Side-chain changes in a nanobody designed against a bacterial nucleotidyltransferase

The target is a bacterial nucleotidyltransferase: MSNALVITPLRNAVASLSTALAQPKNEFIRDAVIQRFEYTYELAWKMLRRQMVEDLGAESVTPLSRQDLFRLAAERGLIADPLPWFAYHKARNITSHTYNEAVAEEVYQAAQSFLGDAEGLLRALGTSDA

The starting binder is a nanobody (VHH): QVQLVESGGGLVQPGGSLRLSCAASGFNFRRYGMNWVRQPPGKGLEWVSDIFGFNNFATYVDSVEGRFTIIRDNDKKMVYLQMTSLKTEDTAVYYCAKDNDDPSSEAFEHEGQGTQVTVSS

In silico complex, binder last:
Amino acid sequence: MSNALVITPLRNAVASLSTALAQPKNEFIRDAVIQRFEYTYELAWKMLRRQMVEDLGAESVTPLSRQDLFRLAAERGLIADPLPWFAYHKARNITSHTYNEAVAEEVYQAAQSFLGDAEGLLRALGTSDA
Amino acid sequence: QVQLVESGGGLVQPGGSLRLSCAASGFNFRRYGMNWVRQPPGKGLEWVSDIFGFNNFATYVDSVEGRFTIIRDNDKKMVYLQMTSLKTEDTAVYYCAKDNDDPSSEAFEHEGQGTQVTVSS
Repeated sequence: MSNALVITPLRNAVASLSTALAQPKNEFIRDAVIQRFEYTYELAWKMLRRQMVEDLGAESVTPLSRQDLFRLAAERGLIADPLPWFAYHKARNITSHTYNEAVAEEVYQAAQSFLGDAEGLLRALGTSDA
Repeated sequence: QVQLVESGGGLVQPGGSLRLSCAASGFNFRRYGMNWVRQPPGKGLEWVSDIFGFNNFATYVDSVEGRFTIIRDNDKKMVYLQMTSLKTEDTAVYYCAKDNDDPSSEAFEHEGQGTQVTVSS
């Protein structure tokens, strides 16, 4: 029974996002970062949900709004602060406007901030496995 | 108007298999993660599995991992749940559910009657 097997997709996604963010920025790297952010964010909040389902039971977690999921995750030490995660959710939702330069920059900046929080989540999920 | 129509449920013996289907309409299907949730007799909804809007990555509650497979077909706007090695505790009404974009609202937006799965000796 190893949480490491459960979190491997998230670990790989975080590494992929980190690699893209390490490259010199241009329009193609920005698009790659945005795509990897969207993918990694989706994995992260779903791994949060899965972990809390295991900790608290599916009936307790299933009805939670996304905001309440992040608040509860913070209370349980899986993330440090729910407020940045609300912003990551907003950034993920505006993906259909990537041809808008201002929107693409907003999402890129969210992705930069998200990397550290995603790494923090990976550590918390590994600790809960122990 | 979002519509999700589940089908494929039935009565099976323990160890049996079923494939559930969900036909989706009324929203930009590719944009949203899709879920299977279930309601066992006398209980609330329990999340079972989800699948991404962009990629085919899927996650499962531990109790069904290795036995259930969620599949999406973006062209047909269909979600499936392939269930194998069914157990009596899998007995429930199964609903497919769309992730809700409004972060202050309830987690899922779902609209059907669901489909009954009964696992019984």

The site is mostly helical. It combines a basic stretch (target K46, R49 and R50), acidic residues such as E38 and E42, and nonpolar surface at P9, Y39, L43 and M47. A target loop from P63 to S65 leads into R66 and Q67, and another helical segment supplies H89, R92 and N93. Residues are numbered sequentially along each chain, not by an antibody scheme.

Every structure and binding outcome here is computed, not measured. Each round changes the best design so far, the incumbent, and is compared with it.

Round 1. The change is P103->N. Binder P103 rests against target R66 and H89, and its backbone hydrogen-bonds to the backbones of R66 and Q67. The result is a predicted gain, and the variant becomes the incumbent. The asparagine keeps those backbone bonds, lies against target Q67, F86 and H89, and adds a hydrogen bond to the F86 backbone. That bond, which a proline side chain cannot make, may account for the gain in this setting. Elsewhere, binder F52 loses contact with target Y39.

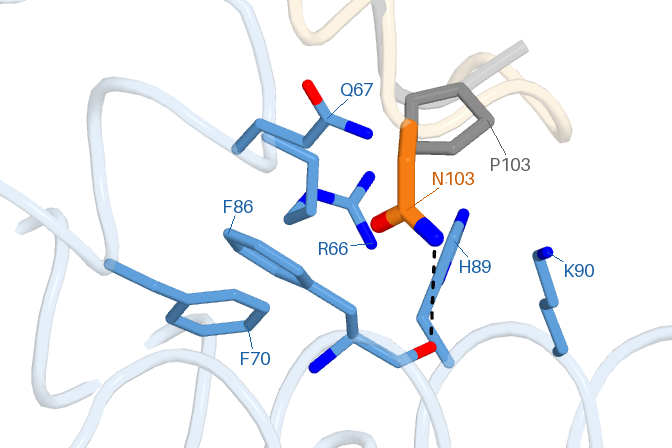
P103->N, with the old side chain in gray, the new one in orange, and target residues including R66, Q67, F86 and H89 in blue. Throughout, dashed lines are the polar contacts of just the one model drawn; the text follows the consensus of the predictions, so the two can differ.

Round 2. F57->M replaces a binder ring that sits on target P9 and L43. The change is predicted to be severely damaging, and F57 stays. The variant cannot be placed reliably on the target, so there are no new contacts to read. Methionine is also hydrophobic, which suggests that this patch needs the breadth or rigidity of a ring as well.

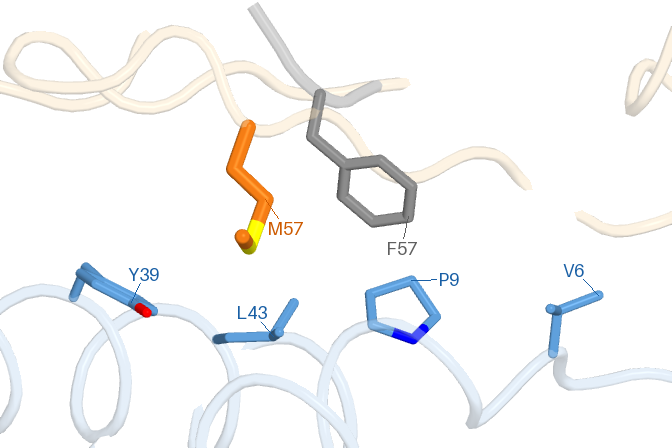
F57->M beside target V6, P9, Y39 and L43.

Round 3. S104->Y puts a large aromatic group where the binder's serine only grazes target S65 and Q67. It comes out far behind in the prediction and is dropped. The tyrosine does settle against target Q67, so the contacts do not explain the loss. Its bulk may be awkward for this binder loop.

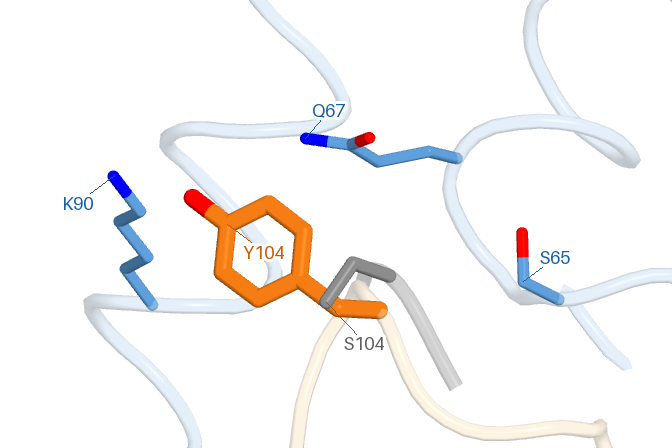
S104->Y with target S65, Q67 and K90.

Round 4. Two changes come together, Y32->H and F52->M. Binder Y32 just brushes target S96 and H97, while F52 presses on E42, L43 and K46. The pair is computed to be favorable, and both join N103 in the incumbent. H32 has no lasting contact with the target, and M52 keeps E42 and L43. Binder A107 now meets target P63, while binder N103 leaves target F86. A flexible methionine may let the interface settle more comfortably, but neither change can be credited alone.

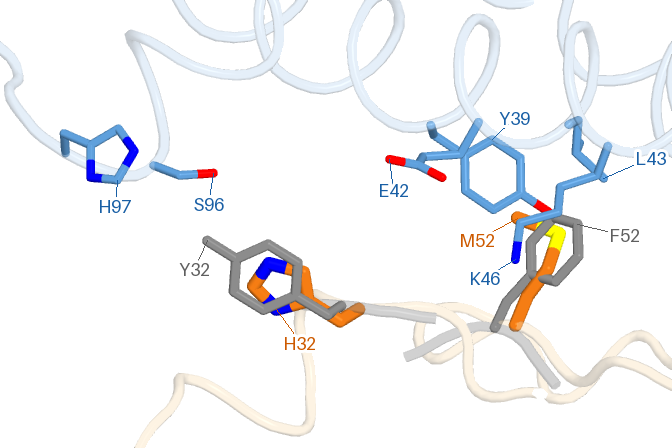
Y32->H and F52->M with target E42, L43, K46, S96 and H97.

Round 5. D101->S alters a binder residue whose backbone hydrogen-bonds to target H89 and N93. This brings a predicted loss, and the incumbent stands. Serine keeps the backbone bond to H89 and also bonds to N93, so the contacts say little about why. One possibility is that aspartate's negative charge suits a neighborhood containing target R66 and R92.

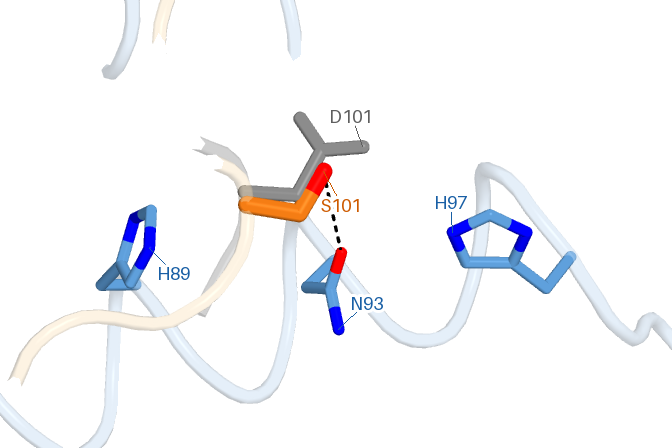
D101->S near target H89, N93 and H97.

Round 6. D101->R reverses the charge at the same binder position, whose backbone partners are target H89 and N93. The prediction is strongly unfavorable, and D101 remains. No dependable binding arrangement emerges. A long, positive side chain could crowd the site and repel nearby target arginines, which would fit charge reversal costing more than charge removal.

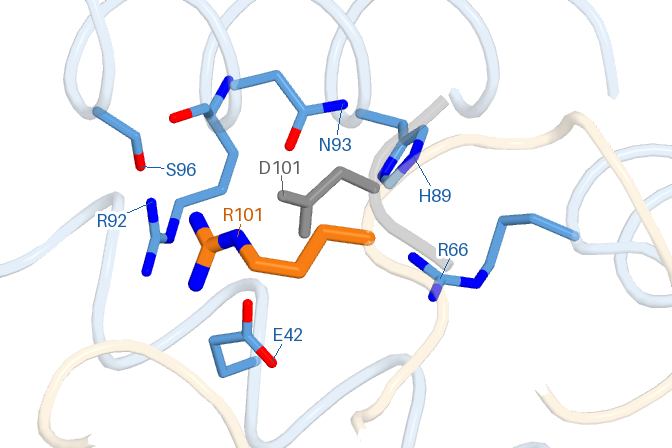
D101->R, overlaid on the earlier design's pose, with target R66, H89, R92 and N93.

Round 7. The change is D99->F. Binder D99 lies against target W45 and forms salt bridges with K46 and R49. A large predicted loss follows, and the change is discarded. The variant's position on the target is uncertain. Phenylalanine cannot pair with either positive charge, so the missing salt bridges are a likely cause.

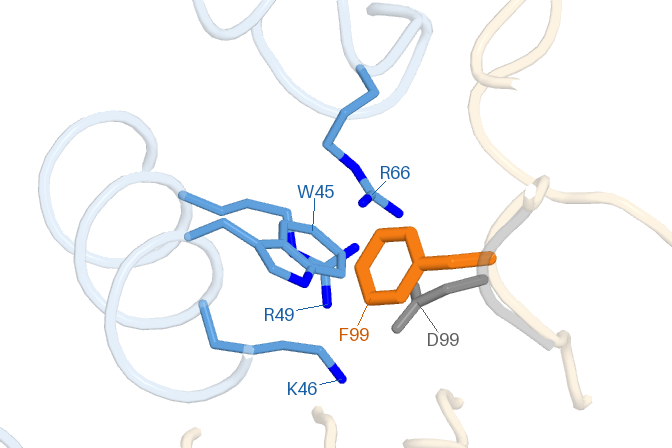
D99->F, overlaid on the earlier design's pose, with target W45, K46, R49 and R66.

Round 8. D99->W exchanges the same aspartate, with its links to target W45, K46 and R49, for tryptophan. The variant falls far behind the incumbent in the prediction, again without a trustworthy placement. Both aromatic replacements remove a charge and add bulk, so either effect could be responsible.

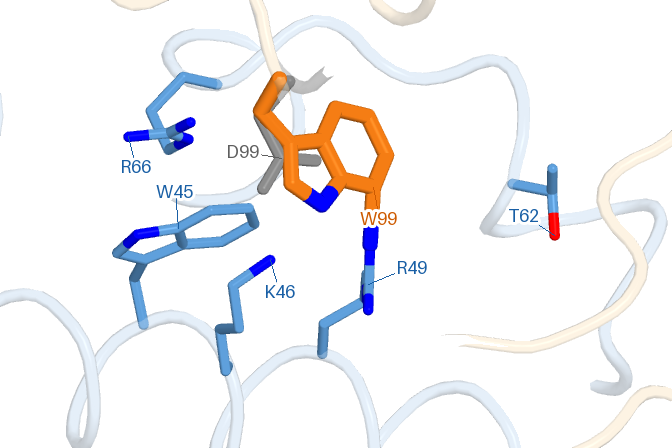
D99->W among target W45, K46, R49, T62 and R66.

Round 9. N35->Q is combined with D101->S. Binder N35 hydrogen-bonds to target R49, and the D101 backbone bonds to target H89 and N93. The combination is predicted to be damaging, and neither change is kept. Q35 still reaches R49, while S101 retains only the backbone bond to N93. New contacts appear, including binder F54 with target R92, but binder D99 loses its salt bridge to target R49 and binder T59 leaves target R50. Since D101->S is unfavorable alone, it may be enough to explain the result.

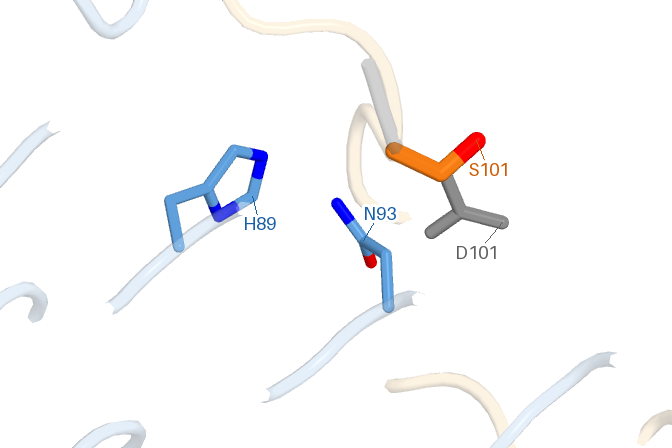
D101->S with target H89 and N93.

Round 10. F108->Q puts a polar amide in place of a binder ring that leans on target R49 and T62. It is computed to be highly unfavorable, and F108 is retained. The prediction finds no convincing complex. Neutral glutamine probably gives up the ring's broad contact without offering much in return.

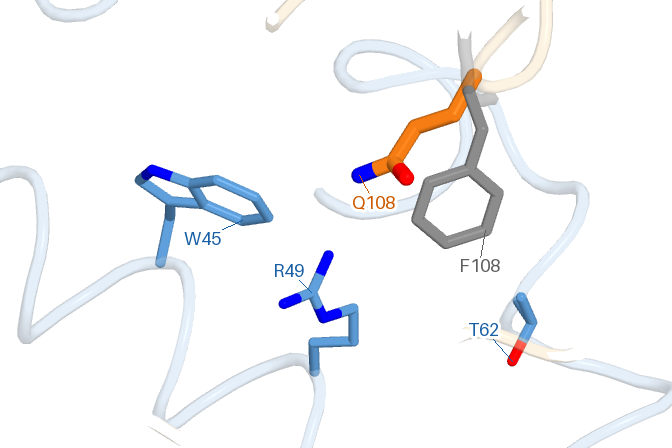
F108->Q beside target W45, R49 and T62.

Round 11. F54->M and F108->D replace two binder rings, the first touching target Y39 and E42, the second R49 and T62. The pair comes out behind in the prediction and is set aside. M54 contacts target Y39 and R92 and bonds to E42 through its backbone. D108 forms a salt bridge with target R49 while binder D99 loses its own, so the aspartates may compete for one arginine. The new bridge might explain why the loss is milder than with F108->Q, though the change at 54 clouds that comparison.

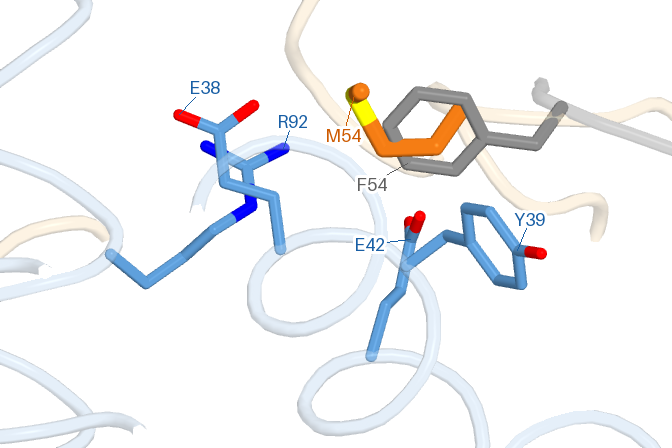
F54->M with target E38, Y39, E42 and R92.

Round 12. The changes are R31->W and M52->R. Binder R31 forms a salt bridge with target E38 and a backbone hydrogen bond to R92, whose like charge is close by. Binder M52 rests on target E42 and L43. The predicted loss is large, and the incumbent is unchanged. With no reliable placement, the cause is open: tryptophan gives up the E38 pairing, and arginine at 52 would bring a positive charge near target L43 and K46.

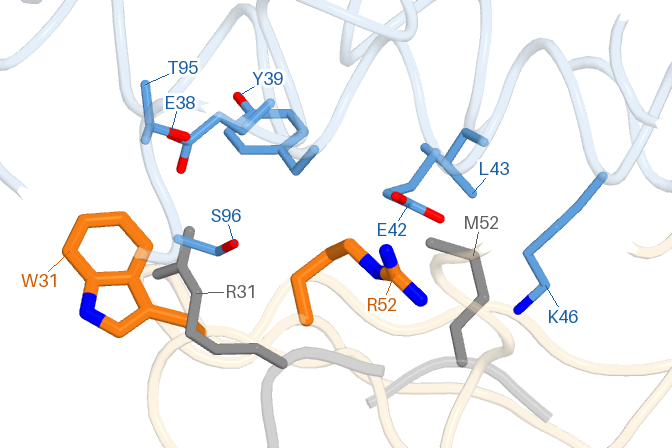
R31->W and M52->R with target E38, Y39, E42, L43 and K46.

Round 13. R31->W is now paired with S104->H. Binder R31 engages target E38 and R92 as before, and S104 makes only glancing contact with target S65. Together they are predicted to be very damaging, and both are dropped. How this variant would sit is unresolved. Both designs carrying W31 fare badly, which points toward the lost salt bridge, but a larger residue at 104 is also costly in round 3.

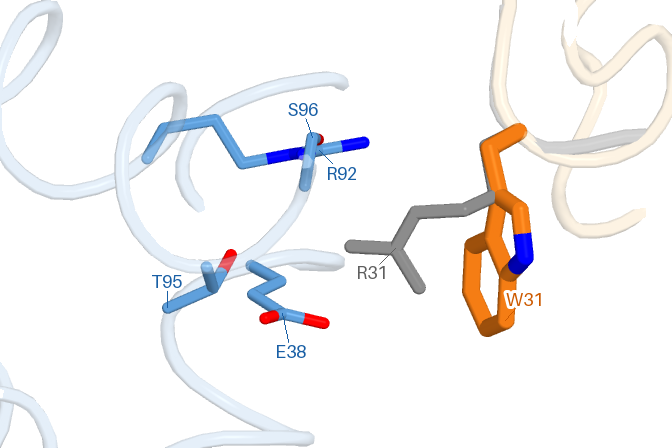
R31->W, overlaid on the earlier design's pose, with target E38, R92, T95 and S96.

Round 14. N103->P returns to the starting residue. In the incumbent, binder N103 simply lies against target Q67. The change is predicted to be advantageous and is carried forward. Proline makes backbone-to-backbone hydrogen bonds with target R66 and Q67 and nestles against R66 and H89, perhaps because its ring holds the loop in a suitable shape. Round 1 favors the opposite swap, so the preference may depend on the residues at 32 and 52, or may partly reflect variation between predictions.

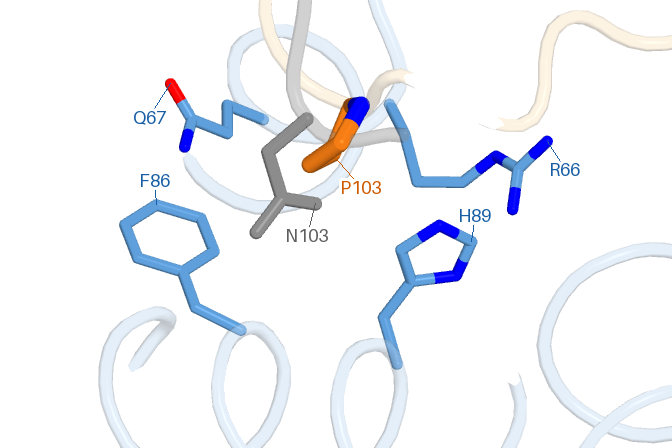
N103->P with target R66, Q67, F86 and H89.

Round 15. F57->M comes with D101->L. Binder F57 covers target P9, L43 and M47, and the D101 backbone bonds to target H89 and N93. This design comes out far behind in the prediction and is not kept. M57 holds P9 and L43 but misses M47, and L101 bonds only to H89. Binder P103 and A107 also lose their packing against target R66 and P63, respectively. Reduced nonpolar coverage and the missing charge may both contribute, in line with earlier rounds at these positions.

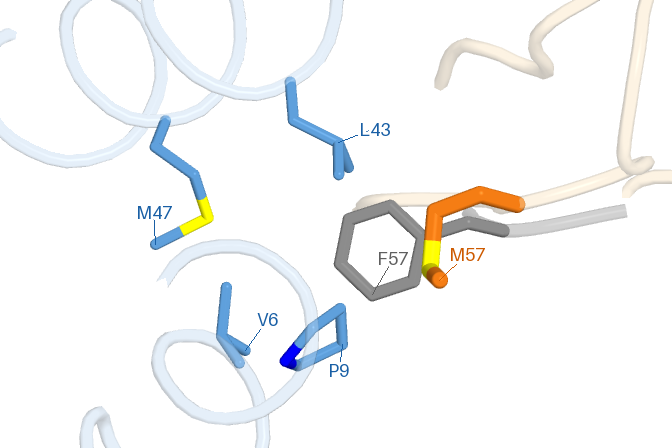
F57->M near target V6, P9, L43 and M47.

Round 16. A107->D adds a charge where the binder's alanine touches target P63. The outcome is a large predicted loss, so A107 stays. The aspartate lies against target R66, forms a salt bridge with it and hydrogen-bonds to its backbone. Meanwhile, binder N100 loses its backbone bond to R66, and binder D99 its salt bridge to target R49. The new contacts appear to displace more valuable ones.

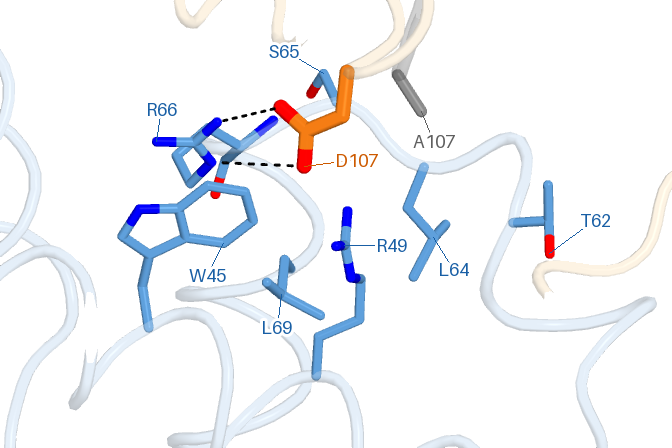
A107->D with target R49, T62, L64, S65 and R66.

The best design overall is the incumbent from round 14: QVQLVESGGGLVQPGGSLRLSCAASGFNFRRHGMNWVRQPPGKGLEWVSDIMGFNNFATYVDSVEGRFTIIRDNDKKMVYLQMTSLKTEDTAVYYCAKDNDDPSSEAFEHEGQGTQVTVSS

It differs from the start only by Y32->H and F52->M, since position 103 is proline again. It comes out far ahead of the start in the prediction, with moderate confidence in the modelled interface.

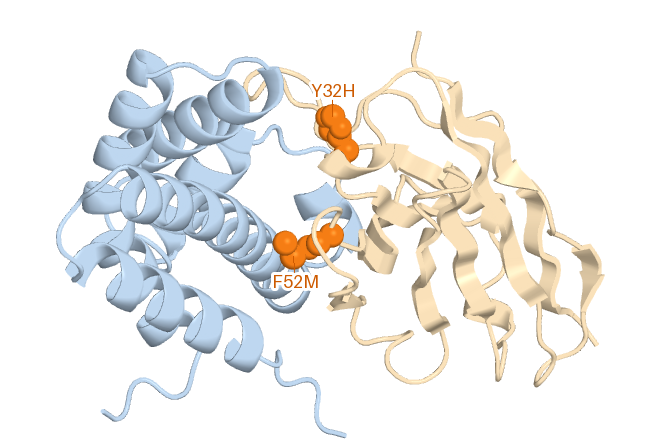
The whole final complex, with the target in pale blue, the binder in pale orange, and side chains that differ from the start as orange spheres.

What does this target want from a binder? The predictions favor compact acidic residues facing its basic stretch. Binder D99 pairs with target K46 and R49, supported at R49 by binder D50 and N35. Aspartate is also preferred at binder 101, although its modelled bonds run through the backbone. Binder R31, opposite target E38, looks worth keeping, though it is only changed alongside other residues.

For packing, the predictions favor phenylalanine at binder 57, over target P9, L43 and M47, and at 108, against target T62. Binder M52, in combination with H32, suits the surface around target Y39, E42 and L43. Binder 103 does well when its backbone pairs with target R66 and Q67, as proline's does in the best design, and small side chains are preferred at 104 and 107.

The predictions argue against aromatic residues at binder 99, a positive charge at 101, added bulk at 104, an acid at 107, and giving up the rings at 57 or 108. They also counsel caution with new salt bridges: both designs that add an aspartate, at 107 or 108, lose the link between binder D99 and target R49, and both come out behind.